# Mutations in a minibinder against a Nitrososphaeria acylphosphatase

The target is an acylphosphatase from Nitrososphaeria, or possibly one domain of it. Its site comprises an exposed β-strand, a neighbouring helix and nearby loops.

Target sequence: MNDLDWNKDGQIKVRVHIIVKGKVQGVYFRQNAQRVCNGYGVTGWVRNMEDGSVETILEGDKNSVEDAISWFKVGPPSAHVEKIELRYDRYSGEFQDFKINY

Starting 90-residue minibinder: DDSAVHDLFYFIKENAPDDVEVYLIITGGKQTLEVRRKDGTSVKLNSKELKKIIDKLESLKDDDEKKEYLSSIFTMIMKKLEKKKKKKNQ

In silico complex, binder last:
């Protein structure tokens, strides 16, 4: 394991909990979120909430997660994002991919 | 930029009691901060207040000055939150 050099200058790892509100269900939001997050190397999950919102957890390096957040502000073409609530959490490293939870 | 927002949110999160959560709310490009407690009380900083705080943080170059300013903002927020708890309980 060649790991001694990385205890110095790792990228900042972040975890963000996001609630997305607006016309965001029934518009392929979750499927597009998975594609986008996979493209950025962001892990976590996304799901539909009973109140019509979309909930997601994002983990990854700070810049990749910020790029994903920028996408979540807009969503796919058929969506209309009215409001986002973001909470920064402690990074856990628990996710291996980005998946849709039903 | 977003670094100062991160510093503010992280400072509040690290210093607040476990029953307090801090949210960044983005509506139409405007940002607000909301601090919520499990008992249902909350405090909101509107977009003008938050922008002033962020601009001040970005202007400070000394880490000790940044920490002092962040501590003052934290204290102000928690004082407001405590006032709301007292009114709710009376």
């Amino acid at each position: 394991m060649n790991d001694l050099d990385w205890n110095k200058d790792g990228q900042i790892k972040v975890r963000v909990h996001i609630i997305v509100k607006g016309k965001v269900q029934g518009v392929y939001f979750r499927q597009n979120a998975q594609r986008v997050c996979n493209g950025y190397g962001v892990t976590g999950w996304v799901r539909n909430m009973e109140d019509g919102s979309v909930e997601t957890i994002l983990e990854g390096d700070k810049n990749s997660v910020e790029d994903a957040i920028s996408w979540f502000k807009v969503g796919p073409p058929s969506a209309h994002v009215e409001k986002i609530e973001l909470r920064y959490d402690r990074y856990s490293g628990e996710f291996q991919d980005f998946k849709i939870n039903y | 930029d977003d670094s100062a927002v991160h510093d503010l949110f992280y400072f509040i999160k690290e210093n607040a009691p476990d029953d307090v959560e801090v949210y960044l709310i983005i509506t139409g490009g405007k940002q607000t901060l909301e601090v919520r407690r499990k008992d249902g009380t909350s405090v909101k900083l509107n977009s003008k207040e938050l922008k002033k705080i962020i601009d001040k943080l970005e202007s400070l170059k000394d880490d000790d000055e940044k920490k002092e300013y962040l501590s003052s903002i934290f204290t102000m927020i928690m004082k407001k939150l405590e006032k709301k708890k007292k009114k709710k309980n009376q």

All structures and outcomes here are computed predictions, and none has been checked by experiment.

Initially, the binder's first strand pairs with the target's strand, with backbone hydrogen bonds from L24 to target L86 and from I26 to target I84. In the binder's first helix, H6 rests on target Y88 and E14 forms a salt bridge with target R90. Each mutation alters the binder and is compared with the current lead, the best design up to that point.

## I25L

Predicted affinity is lower. In the first strand, I25 packs against target K83 and E85, whereas leucine only grazes these and I84. Isoleucine's β-branched shape suits strands and probably fits this surface better. The starting design remains the current lead.

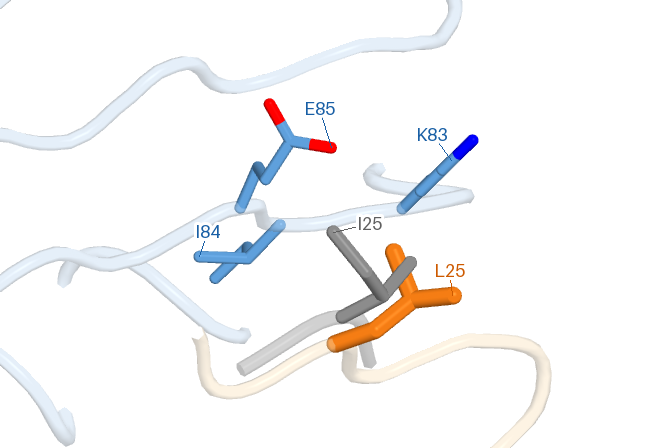
I25L beside target K83, I84 and E85, with the old side chain gray, the new one orange and target residues blue. Throughout, dashed lines are the polar contacts of just the one model drawn; the text counts only contacts that most of the models share.

## Y23H and R36Y

This mutant has lower predicted affinity and is dropped. Y23 lies against target R87, while R36, in the second strand, has no stable target contact. The mutant cannot be placed reliably. Replacing tyrosine with a smaller, more polar ring is the likelier cause, though neither mutation is tested alone.

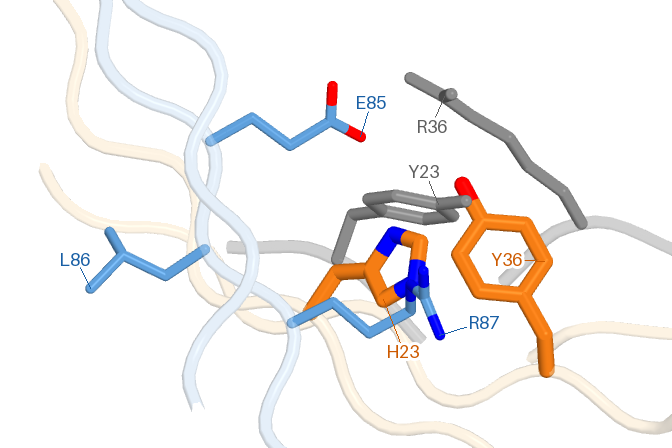
The Y23H/R36Y mutant near target E85, L86 and R87.

## I26L

Predicted affinity is essentially unchanged. Leucine keeps the backbone bond and the contact with target K73, but packs on target I84 instead of L86; binder F9 also reaches target R87. Either aliphatic side chain seems acceptable, and I26 stays.

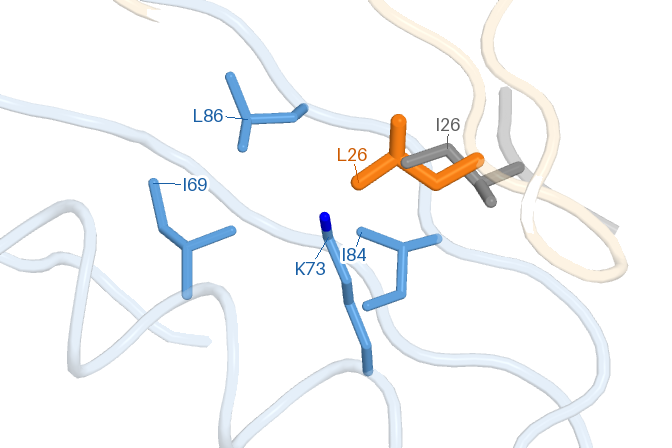
I26L with target I69, K73, I84 and L86.

## I26K

Lysine at the same position makes predicted affinity much lower, and no dependable binding mode emerges. It would put a positive charge beside target K73 and hydrophobic L86, plausibly explaining why it fares worse than leucine. The mutation is rejected.

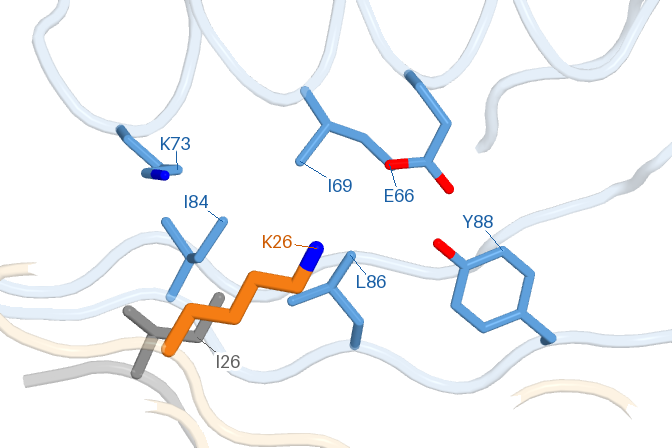
I26K amid target E66, I69, K73, I84, L86 and Y88.

## E21L

Predicted affinity hardly moves. Both glutamate and leucine lie against target R87 from the first strand, and binder H6 gains a contact with target K62. The negative charge appears dispensable, but without a gain E21 stays.

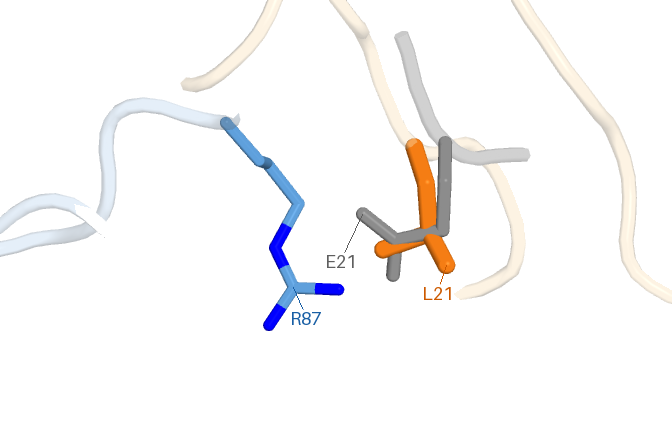
E21L next to target R87.

## Y23E

Predicted affinity is much lower, so Y23 is retained. The mutant has no well-defined pose. Glutamate could in principle pair with target R87, but it lacks tyrosine's broad face for packing against arginine and may be repelled by target E85.

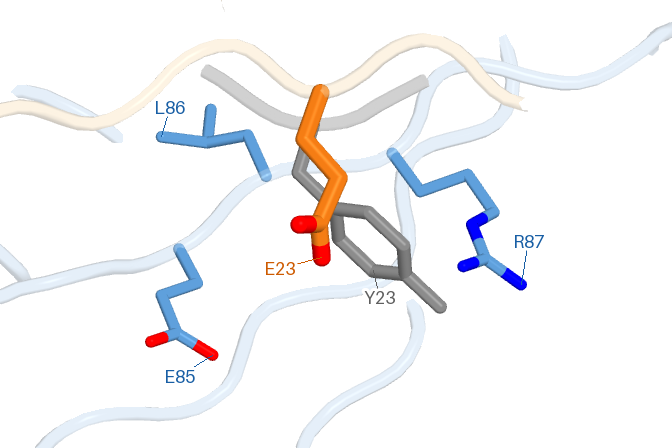
Y23E opposite target E85, L86 and R87.

## L24V

The mutant matches the current lead in predicted affinity and does not replace it. Valine keeps the backbone bond to target L86 but loses leucine's packing there, while binder H6 and F9 pick up target K62 and R87, respectively. The backbone seems to matter more here than side-chain reach.

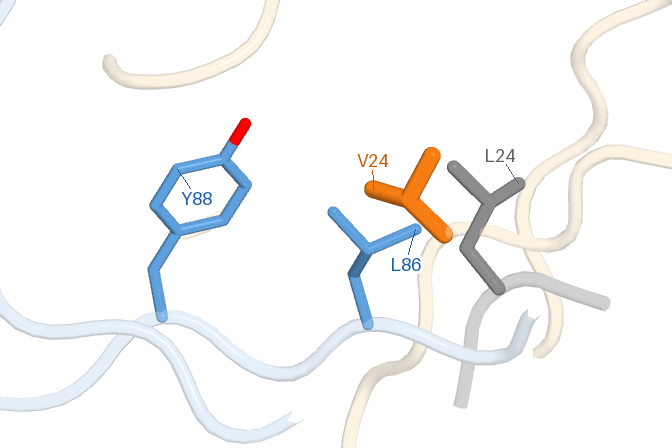
L24V near target L86 and Y88.

## L24P

With proline, predicted affinity is far lower and the binder's placement becomes uncertain. Proline has no amide hydrogen and distorts strands, so it probably disrupts the pairing with target L86 that valine preserves. It is discarded.

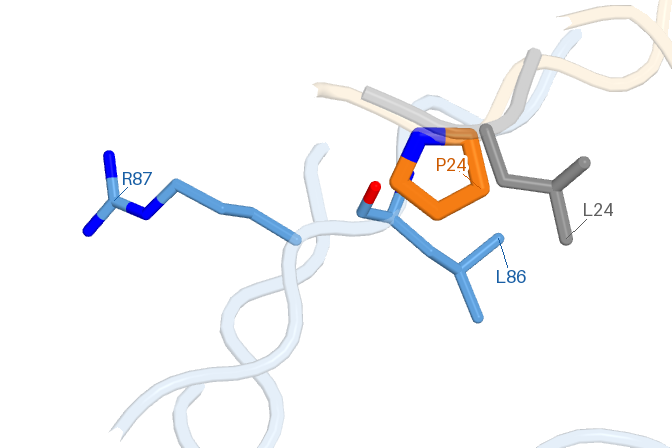
L24P laid onto the earlier design's pose, with target L86 and R87.

## D2N and R36I

Predicted affinity stays about level, and neither mutation is kept. D2, early in the first helix, brushes target E66; asparagine has no lasting contact, nor does either residue at position 36. Binder F9 gains packing on target L86 and R87 without evident benefit.

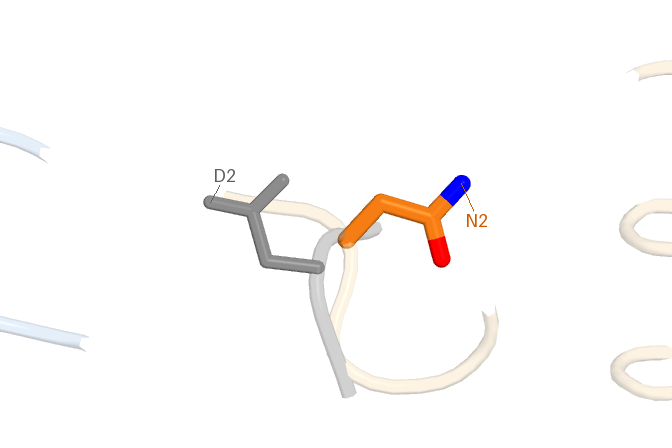
D2N, with the old binder laid onto the new pose and no target residue close enough to draw.

## S47P and E49Q

Predicted affinity is higher, and this mutant becomes the current lead. Both positions lie in the second helix, with no stable target contact before or after, so contacts do not explain the gain. Backbone stiffening or the loss of a negative charge might contribute, but the two cannot be separated.

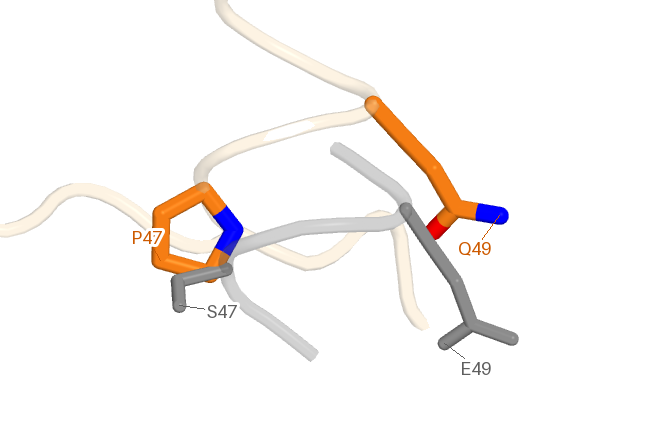
S47P and E49Q, with no target residue close enough to draw.

## F11M and I26L

Together these give lower predicted affinity and are set aside. In the first helix, F11 has no steady target contact, and methionine just reaches target L4. Leucine preserves the contacts that I26 now makes with target K73 and I84. Binder E21 leaves target R87, while H6 gains target K62. Since I26L was neutral earlier, F11M is the likelier cause, although that test used a different background.

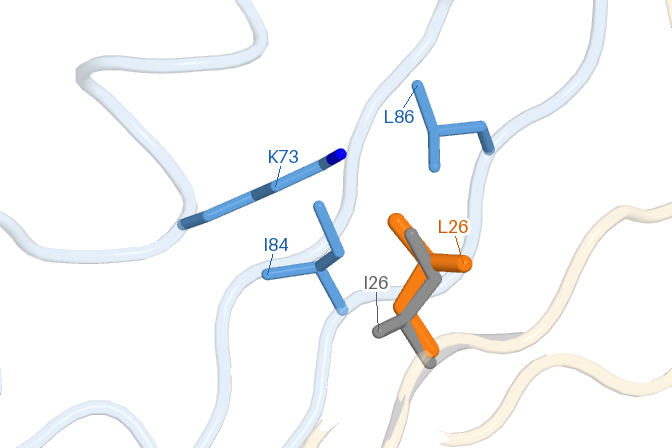
I26L in the double mutant, with target K73, I84 and L86.

## Y23E and Q31F

Predicted affinity is far lower, leaving the current lead in place. Y23 packs on target R87, and Q31, in the second strand, skims target K73; the mutant yields no trustworthy pose. Y23E alone had a similar effect, so little can be inferred about Q31F.

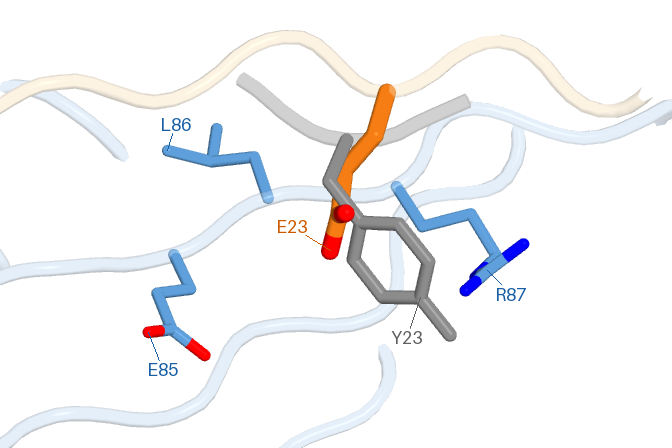
Y23E in the double mutant, facing target E85, L86 and R87.

## E14M

Predicted affinity is much higher, and E14M joins the current lead. By this stage E14 only grazes target R90, and methionine makes no stable target contact. Binder G28 gains a backbone bond to target E82, extending the strand pairing, while H6 loses a hydrogen bond to target Y88 and D7 leaves target W6. The benefit is probably indirect, perhaps from a more stable or repositioned first helix.

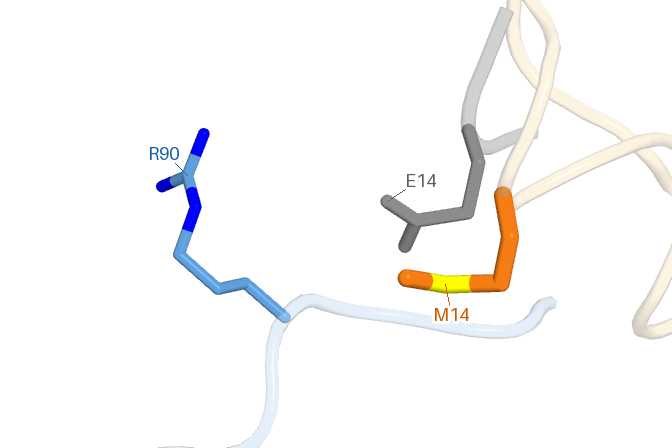
E14M near target R90.

## K13Q

The mutant's predicted affinity is lower, so K13 stays. Both side chains pack on target Y88 from the first helix, leaving the difference unexplained by contacts. Lysine's length, or its charge near target D89, may help.

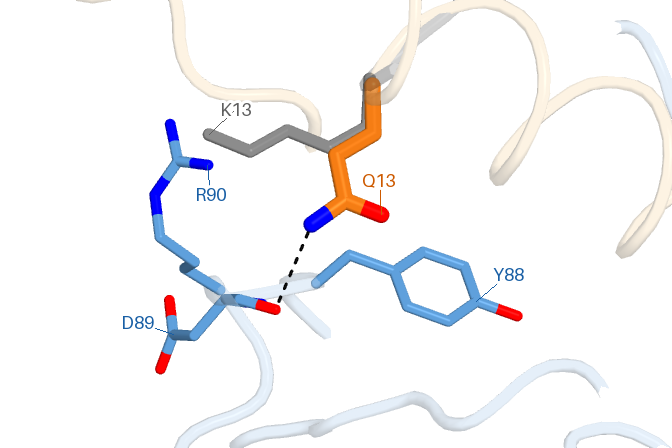
K13Q with target Y88, D89 and R90.

## H6N

Asparagine leads to much lower predicted affinity and is rejected. H6 now packs on E66 and I69 of the target's helix, whereas asparagine keeps only E66. Losing the ring's cover over hydrophobic I69 is a plausible cause.

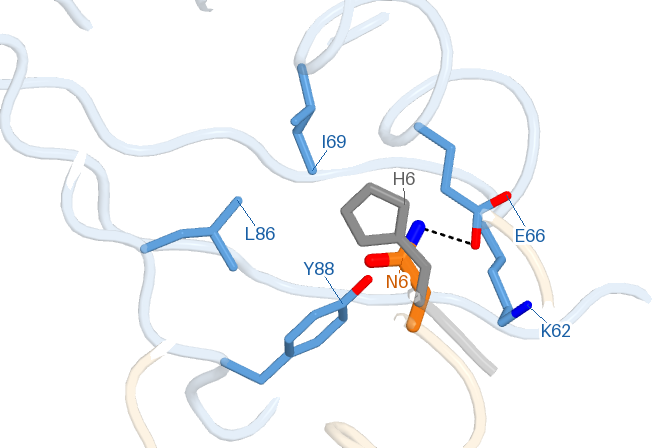
H6N among target K62, E66, I69, L86 and Y88.

## F9M

Predicted affinity is far higher, making this the current lead. From the first helix, F9 packs on target L86, R87 and Y88; methionine retains L86 and Y88. Binder H6 regains its hydrogen bond to target Y88, K13 reaches target D89, and D18 forms a salt bridge with target R90. The G28 backbone bond and L24's side-chain packing are lost. Flexible methionine may let the helix settle better than a rigid ring does.

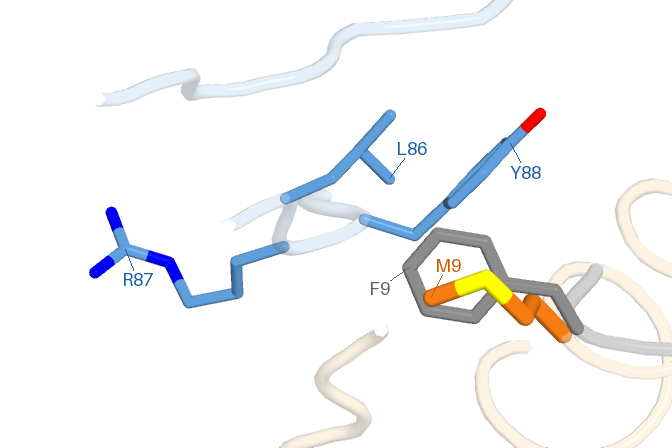
F9M against target L86, R87 and Y88.

## What the target wants from a binder

The best design carries F9M, E14M, S47P and E49Q. Its interface is modelled with confidence, and its predicted affinity is much higher than at the start.

Final sequence: DDSAVHDLMYFIKMNAPDDVEVYLIITGGKQTLEVRRKDGTSVKLNPKQLKKIIDKLESLKDDDEKKEYLSSIFTMIMKKLEKKKKKKNQ

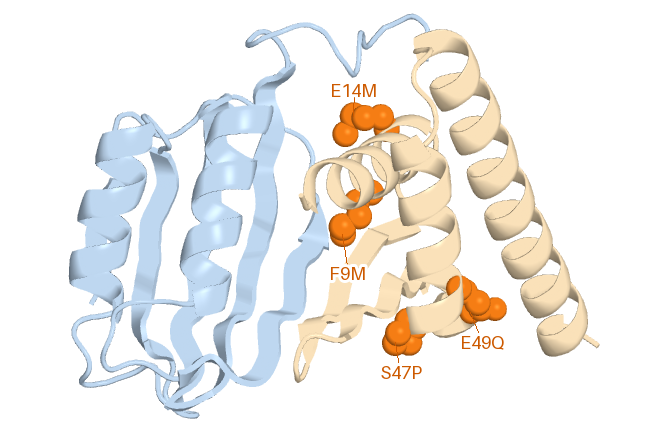
The final complex, with the target pale blue, the binder pale orange and side chains that differ from the start as orange spheres.

The predictions favor an intact strand pairing, with binder V22, L24 and I26 bonded to the backbones of target Y88, L86 and I84. Along this strand they prefer tyrosine at 23 against target R87, isoleucine over leucine at 25, and an aliphatic residue at 26. Positions 21 and 24 tolerate leucine and valine, respectively.

In the first helix, they favor histidine at 6 against target E66 and I69, methionine at 9 on target L86 and Y88, and lysine at 13 by target Y88 and D89. Methionine at 14 and the P47/Q49 pair help without steady target contact. The final model also has binder Y10 packed among target L4, I12, V14, K62 and Y88, and the third helix against target W6, although no mutant probes these contacts.

The predictions most strongly disfavor proline at 24, lysine at 26, glutamate at 23 and asparagine at 6.